Researcher: The target is the chloroplastic ATP synthase subunit beta from Pentapetalae.

Target sequence: MPQPRTVGEEHYETVQRVKQTLQRYKELQDIIAILGLDKLSEEDRLTIARAQKIECFLSQPFFVVKVFTGTLGKYVGLAETIRGFKLILSG

Starting minibinder: SPSEEKLEKLRLDLLIKFLDDLEEFIEEVKNAKDPKEIRAAFRAFGKDLASIYMEMIEKTAEFLEKNPDDEAAKKELKSLIKNFKYLSAFIAGD

The predicted pose of the binder on its target:
């Protein structure tokens, strides 16, 4: 019977999924530049859509600074960031 | 354009690096035994984040030297510098 995961383990796994999504998007950039978005599989197009939403989420004014300063206040900023990642990844 | 594509790839590289640093920060805080270790984790993450902002600023400015009429990049550069100033003041204990 698996043990319940800690909050830290869940946060780490969510960040891993976001990183994998952005890494795949980076790989697909060359394909998009040459062939266009229409030539990609449905799975790859979903990955691109999620990556673009993640990029917008992370590029909000003051976002990265807010995550840092918020985590100094008992991880509130981190929890909010992870929830945003989870929402993007589930859509 | 090829230069816009290069800047976007760099931005993605730096966002991935931010996530790598965030993973390390999460792990360090999870394993921390006392407040001193937590403060060390925050300081390390802050320095890494400041380095990311510095590189992003530098490369966006280089892009603008070659593309001086790009208004979106000008707006982005102003935002990056503002965020870097806030982060730097926080790290200095301000």
């Amino acid at each position: 019977m698996p043990q319940p995961r800690t909050v830290g383990e869940e946060h780490y796994e969510t960040v891993q999924r976001v990183k994998q999504t952005l890494q795949r998007y980076k790989e697909l950039q060359d394909i998009i530049a040459i062939l266009g978005l229409d030539k990609l599989s449905e799975e790859d197009r979903l990955t691109i859509a999620r990556a673009q939403k993640i990029e917008c989420f992370l590029s909000q004014p003051f976002f990265v600074v807010k995550v840092f300063t918020g985590t100094l206040g008992k991880y509130v900023g981190l929890a909010e960031t992870i929830r945003g990642f989870k929402l993007i990844l589930s859509g | 354009s090829p230069s816009e594509e290069k800047l976007e790839k760099l931005r993605l590289d730096l966002l991935i690096k931010f996530l790598d640093d965030l993973e390390e920060f999460i792990e360090e805080v999870k394993n921390a035994k006392d407040p001193k270790e937590i403060r060390a984790a925050f300081r390390a993450f802050g320095k890494d984040l400041a380095s990311i902002y510095m590189e992003m600023i530098e490369k966006t400015a280089e892009f603008l030297e070659k593309n001086p009429d790009d208004e979106a990049a000008k707006k982005e550069l102003k935002s990056l510098i503002k965020n870097f100033k806030y982060l730097s003041a926080f790290i200095a204990g301000d």

Modeller: All structures and outcomes here are computed predictions, with no confirmation by experiment.

Researcher: With the starting binder as the template, what does Glu8→Asp + Leu19→Tyr do?

Modeller: It ranks far worse, and no reliable binding mode emerges. In the template, Leu19 nestles among target Val15, Val18, Lys19 and Phe85, where a larger, more polar tyrosine may not fit. Asp8 retains the negative charge that lies near target Glu55. Neither substitution can be blamed alone.

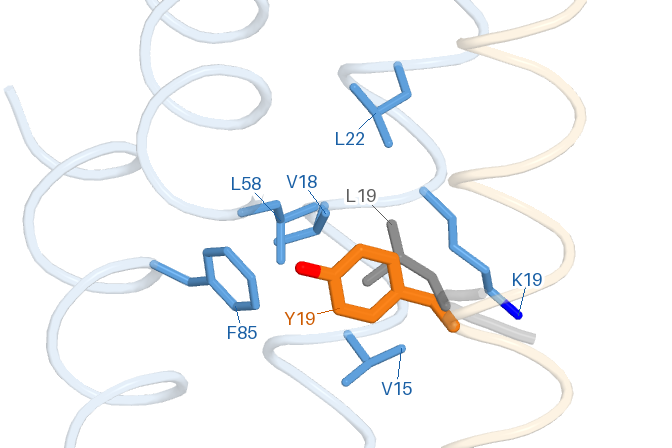
Leu19→Tyr among target Val15, Val18, Lys19 and Phe85, with the old side chain gray, the new one orange and target residues blue. In every panel, a dashed line is a polar contact in that particular model; a bond that most other predictions lack is treated as absent in the text.

Researcher: What about Glu23→Gly + Ser79→Ile?

Modeller: Predicted affinity rises, and this variant becomes the template. Gly23 gives up a hydrogen bond to target Gln16 and a salt bridge to Lys19, but binder Ile26 and Glu27 now rest against target Tyr12. Removing the side chain may let the helices settle together. Ile79 also adds a nonpolar contact with target Pro61, so either change could be responsible.

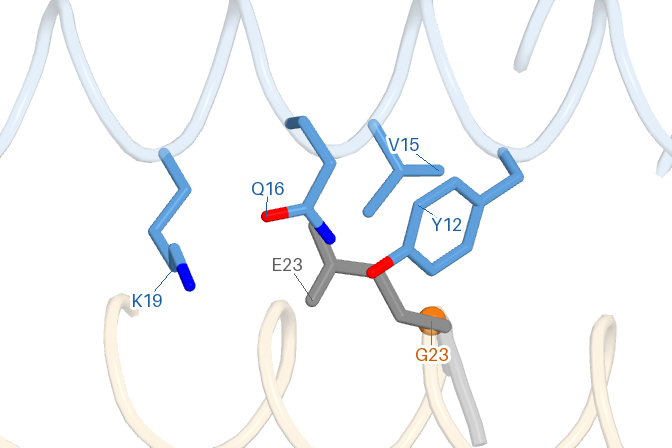
Glu23→Gly beside target Tyr12, Val15, Gln16 and Lys19.

Researcher: And Lys9→Glu + Leu22→Ile + Gly23→Glu + Phe25→Met?

Modeller: The set is predicted to be very damaging. Glu23 recovers its polar bonds, while binder Ile26 leaves target Tyr12. Glu9 cannot keep lysine's salt bridge to target Asp30, Ile22 only grazes target Val15, and position 25 shifts from target Thr71 to Leu78. The restored bonds apparently cannot offset the rest.

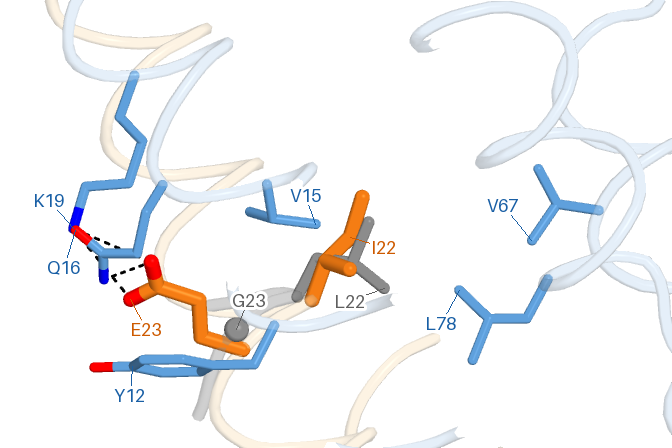
Gly23→Glu and Leu22→Ile with target Tyr12, Val15, Gln16, Lys19 and Leu78.

Researcher: How does Ile16→Lys + Ile26→Val + Lys30→Arg + Tyr86→His fare?

Modeller: Predicted affinity falls steeply, and the binder cannot be placed with confidence. Ile16 normally lies against target Lys19, Leu22 and Gln23, so lysine would bring a like charge to a partly nonpolar patch. That is a plausible cause, though the other substitutions also alter interface residues.

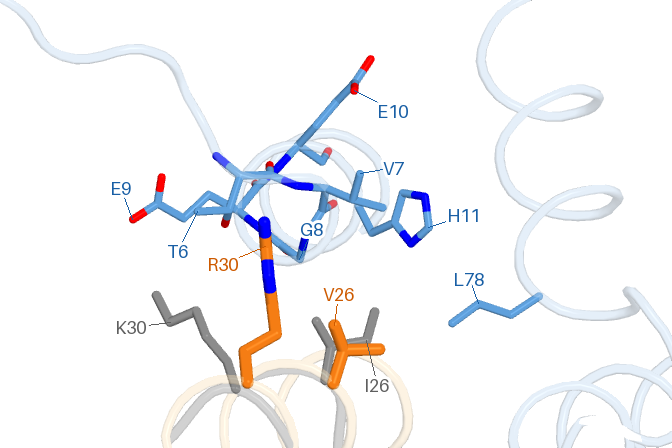
Ile26→Val and Lys30→Arg, overlaid on the template's pose, near target Gly8, Glu9, His11 and Leu78.

Researcher: What happens with Lys9→Asn + Asp13→Trp?

Modeller: It ranks worse. The salt bridges from Lys9 to target Asp30 and from Asp13 to target Lys26 disappear. Little replaces them, since Asn9 just brushes target Gln29 and the bulky tryptophan finds no stable partner.

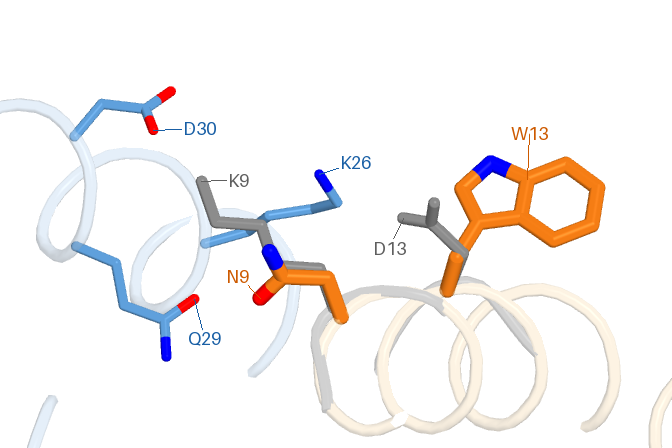
Lys9→Asn and Asp13→Trp opposite target Lys26, Gln29 and Asp30.

Researcher: And Leu12→Ala + Asp13→Glu + Ile26→Ala + Phe42→His?

Modeller: This ranks far below the template. Ala12 no longer reaches target Leu22 or Tyr25, and Ala26 loses its hold on the target entirely. Glu13 touches target Lys26 without the salt bridge. His42 gains hydrogen bonds to target Thr71 and the Phe68 backbone, seemingly too little to repay those losses.

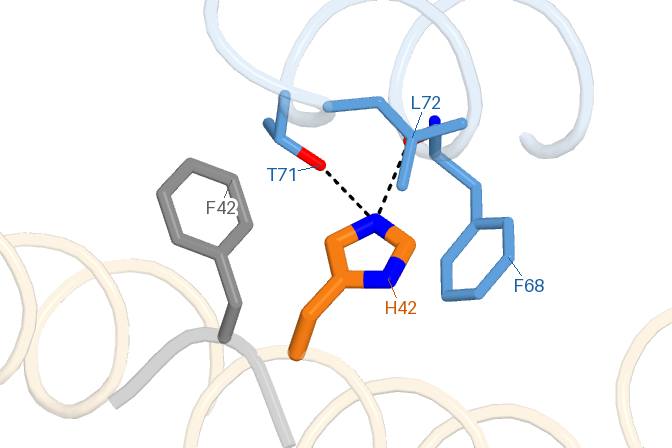
Phe42→His beside target Phe68, Thr71 and Leu72.

Researcher: What does Ile79→Glu + Asn83→Ser do?

Modeller: The pair is predicted to be tolerated, with no clear gain, so the template stays. Ser83 still meets target Phe62, while Glu79 largely lets go of target Pro61. That suggests the proline contact contributes little.

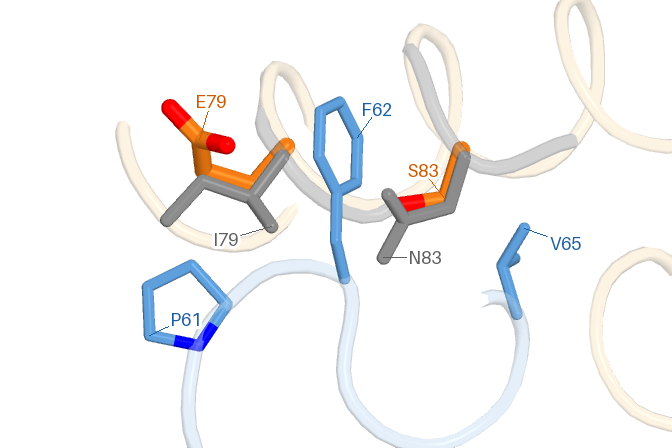
Asn83→Ser and Ile79→Glu near target Pro61, Phe62 and Val65.

Researcher: How about Phe18→His + Glu27→Pro + Phe45→His + Tyr86→Trp?

Modeller: It ranks far worse, with no trustworthy placement on the target. Proline probably disrupts the first helix where Glu27 meets target Tyr12. His45 also offers a more polar ring to target Phe68, and Trp86 may crowd target Val65, but these effects cannot be separated.

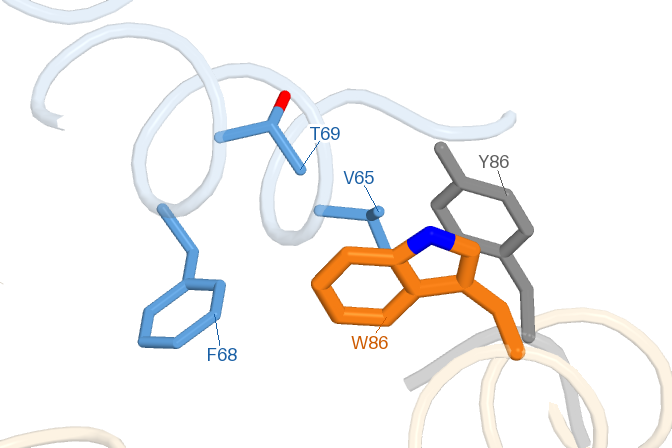
Tyr86→Trp, overlaid on the template's pose, with target Val65, Phe68 and Thr69.

Researcher: And Leu15→Glu + Ile26→Val + Glu27→Asp + Tyr86→Phe?

Modeller: Predicted affinity is about unchanged, and the template is kept. Val26 still contacts target His11, Tyr12 and Leu78, and Asp27 stays on Tyr12. Phe86 extends from target Val65 to Val64 and Phe68. That wider nonpolar contact might offset placing Glu15 near the like charge of target Glu55.

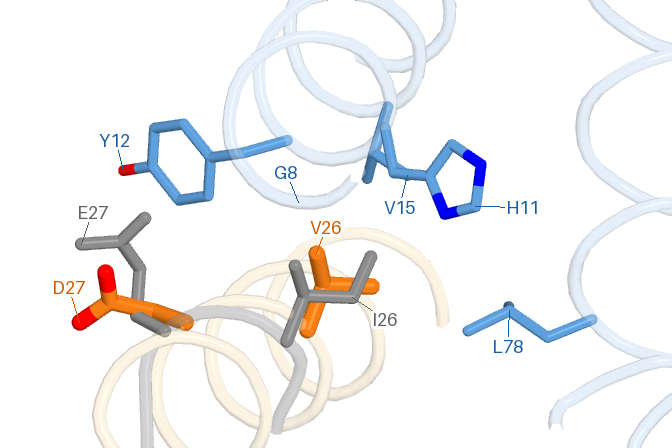
Ile26→Val and Glu27→Asp beside target His11, Tyr12 and Leu78.

Researcher: What comes of Glu5→Phe + Lys9→Met + Lys17→Ala + Lys82→Ile?

Modeller: The combination is predicted to be advantageous and becomes the template. Phe5 creates a contact with target Gln29, and Met9 trades the bridge to target Asp30 for packing along Lys26 and Gln29. Ile82 stays against target Phe62, while position 17 remains off the interface. Covering the carbon portions of polar side chains may help, as may a nonpolar partner for Phe62, but no substitution is isolated.

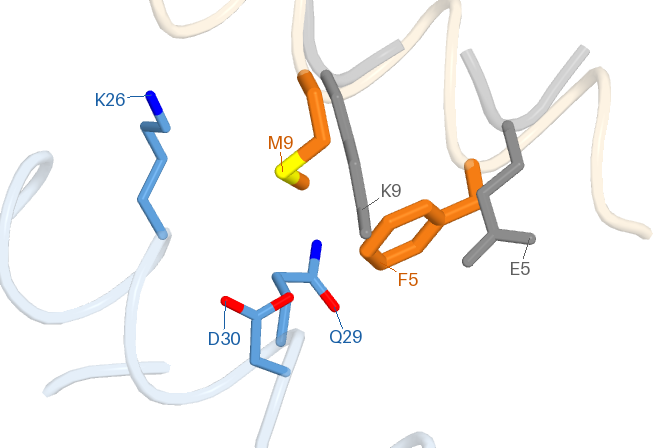
Lys9→Met and Glu5→Phe with target Lys26, Gln29 and Asp30.

Researcher: What about Leu15→Asn + Phe42→Met?

Modeller: It ranks about level and is not carried forward. Asn15 loses target Leu22 but keeps Leu58 and hydrogen-bonds to Glu55. Met42 only skims target Phe68, whereas phenylalanine also covers Thr71, Leu72 and Tyr75. Either that ring is dispensable or gains elsewhere compensate.

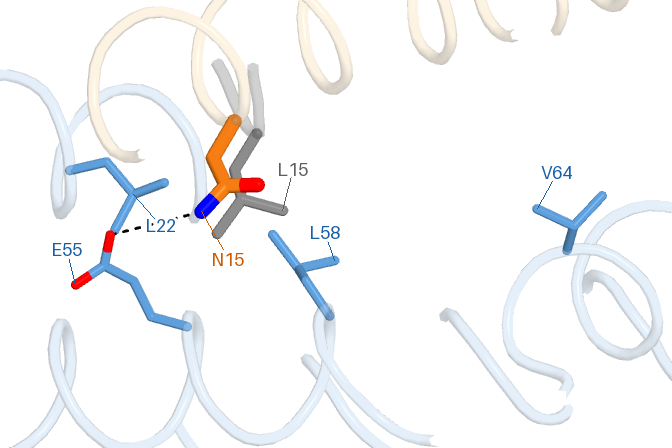
Leu15→Asn among target Leu22, Glu55, Leu58 and Val64.

Researcher: And Leu15→Gln + Val29→Ala + Phe45→Tyr + Ile82→Phe?

Modeller: Predicted affinity falls. Gln15 hydrogen-bonds to target Ser59 and Phe82 stays on target Phe62. However, the smaller Ala29 hardly reaches target Tyr75, and Tyr45 leaves target Phe68. Thinner coverage of those aromatic rings may explain the decline.

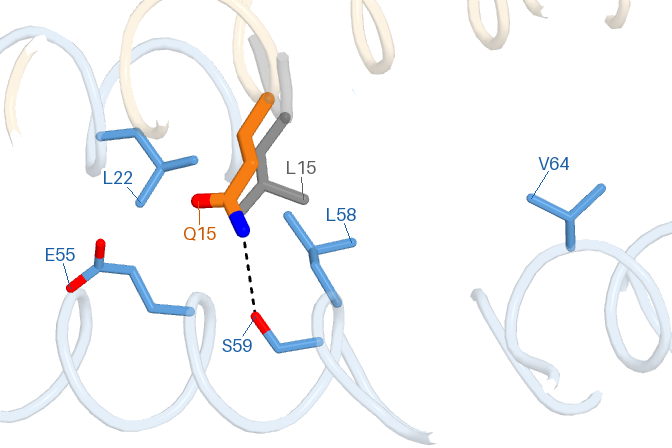
Leu15→Gln near target Leu22, Glu55, Leu58 and Ser59.

Researcher: How does Phe5→Lys + Ile26→Gln compare?

Modeller: It ranks far worse. Lys5 loses the contact with target Gln29, and Gln26 only brushes target His11, Tyr12 and Leu78, where isoleucine sits snugly. Both swaps replace hydrophobic packing with a flexible polar group, and either could be costly.

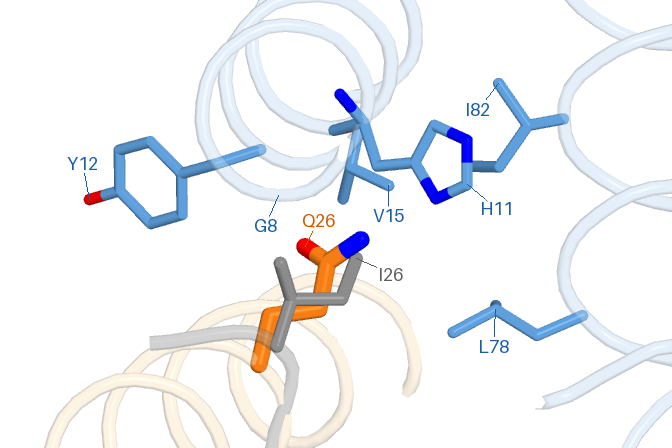
Ile26→Gln beside target His11, Tyr12, Val15 and Leu78.

Researcher: What does Phe18→Val + Ile26→Pro + Glu27→Lys + Phe42→Met do?

Modeller: It is predicted to be severely damaging, leaving the binder's position uncertain. Pro26 likely distorts the helix facing target His11 and Tyr12, and Val18 may be too short to replace the ring against target Val64 and Val67. Met42 is less suspect, having appeared in a tolerated variant.

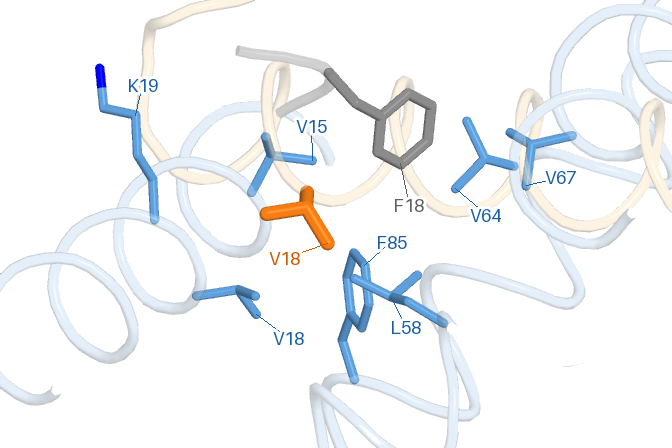
Phe18→Val, overlaid on the template's pose, near target Leu58, Val64 and Val67.

Researcher: And Leu12→Met + Phe18→Tyr + Ile26→Val + Tyr86→Phe?

Modeller: Predicted affinity falls sharply. Met12 keeps target Tyr25 and Lys26, and Val26 and Phe86 pack much as they do in an earlier tolerated variant. Tyr18 moves from target Val64 and Val67 to Leu58 and Phe63, while binder Leu49 and Tyr53 lose target Val64 and Val65 respectively. The added hydroxyl may unsettle this nonpolar patch, though the contacts do not clearly explain so large a drop.

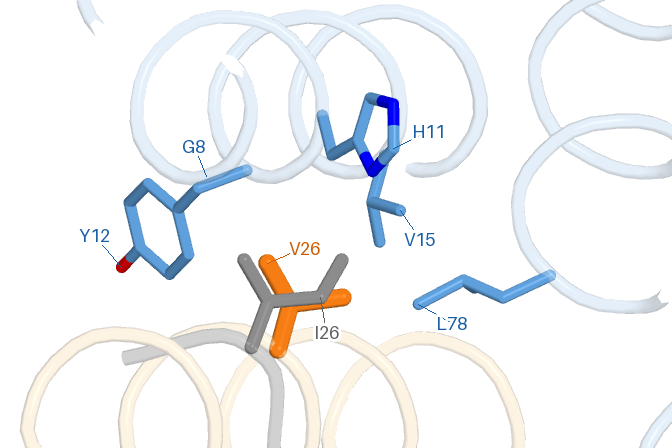
Ile26→Val with target Gly8, His11, Tyr12 and Leu78.

Researcher: What about Asp20→Leu + Phe42→Met?

Modeller: The variant ranks far worse and yields no dependable complex. Leucine cannot form Asp20's salt bridge to target Lys19. Since Met42 is tolerated alongside Asn15, the missing charge is the likelier cause, although weakening both sites together may matter.

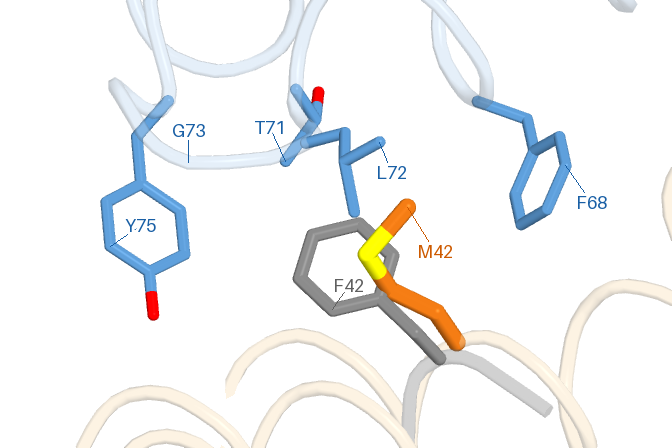
Phe42→Met, overlaid on the template's pose, beside target Phe68, Thr71, Leu72 and Tyr75.

Researcher: How does Asp13→Leu + Gly23→Arg + Lys30→Pro + Ile82→Val fare?

Modeller: It is predicted to be highly damaging, and its binding mode is unresolved. Leu13 removes the charge paired with target Lys26, Arg23 would add bulk and positive charge near target Lys19, and Pro30 may strain the helix by target Gly8. Any of these could contribute.

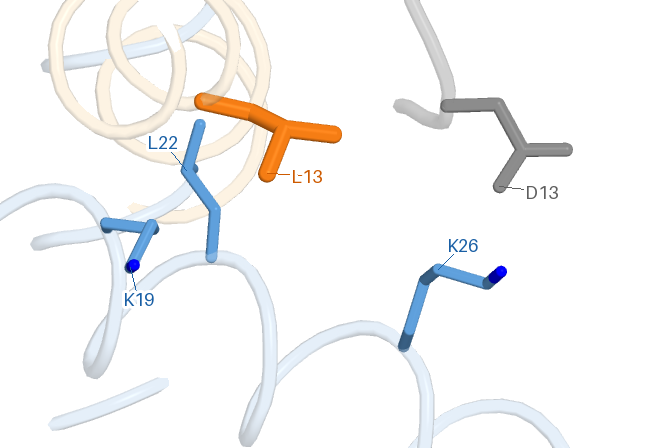
Asp13→Leu, overlaid on the template's pose, near target Lys19, Leu22 and Lys26.

Researcher: And Glu8→Asp + Arg11→Ile?

Modeller: That pair ranks far worse. Ile11 loses arginine's salt bridge to target Glu55, which the shorter Asp8 scarcely reaches, and binder Phe5 and Met9 slip off target Gln29. The lost bridge is a natural explanation, but both variants containing Asp8 fare badly, so it may share the blame.

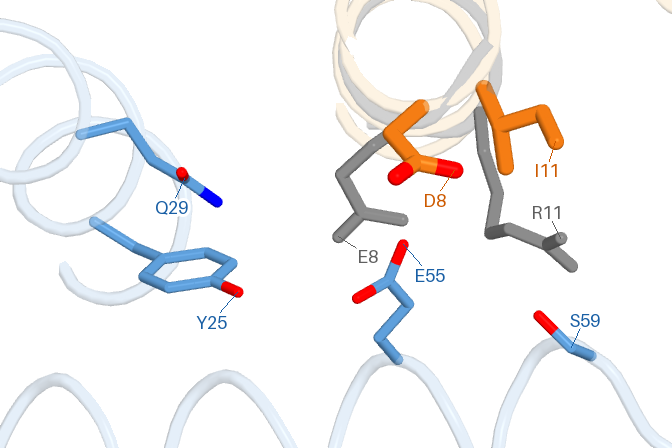
Glu8→Asp and Arg11→Ile with target Tyr25, Gln29, Glu55 and Ser59.

Researcher: Which design is best overall?

Modeller: The template carrying Glu23→Gly + Ser79→Ile and Glu5→Phe + Lys9→Met + Lys17→Ala + Lys82→Ile. It ranks far better than the start, with a confidently predicted interface.

Final sequence: SPSEFKLEMLRLDLLIAFLDDLGEFIEEVKNAKDPKEIRAAFRAFGKDLASIYMEMIEKTAEFLEKNPDDEAAKKELKILIINFKYLSAFIAGD

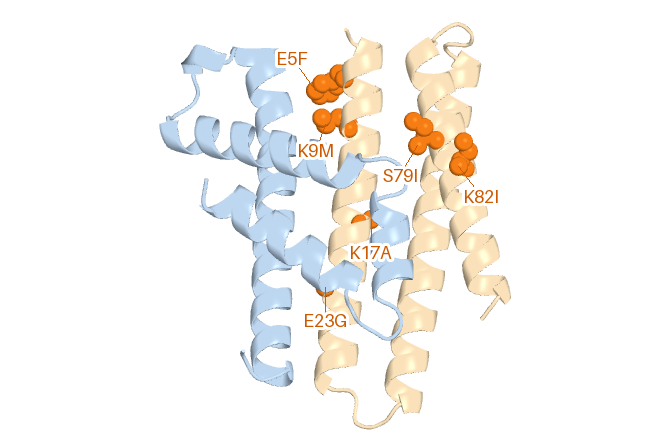
The final complex, with the target pale blue, the binder pale orange and side chains that differ from the start as orange spheres.

Researcher: What does this target want from a binder?

Modeller: The predictions favor a long hydrophobic face on the first helix. Binder Leu12, Ile16, Leu19 and Leu22 follow the target helix from Val15 to Lys26, and Phe18 covers target Val64 and Val67. Position 26 suits a branched nonpolar residue against target His11, Tyr12 and Leu78. The best design adds large nonpolar side chains at 5 and 9 and has glycine at 23.

They also favor complementary charges alongside that face: binder Arg11 with target Glu55, Asp13 with target Lys26, and Asp20 with target Lys19. On the other helices, aromatic and aliphatic residues at 42, 45, 49, 53, 82, 86, 87 and 90 cover the target from Phe62 to Tyr75. Binder positions 15, 42, 79 and 83 appear to allow some variation.

The predictions argue against prolines in the first helix, removing those salt bridges, alanine or glutamine at 26, and more polar residues at 16, 18 or 19. New hydrogen bonds do not reliably make up for lost packing. Because every variant combines substitutions, each of these preferences remains an inference.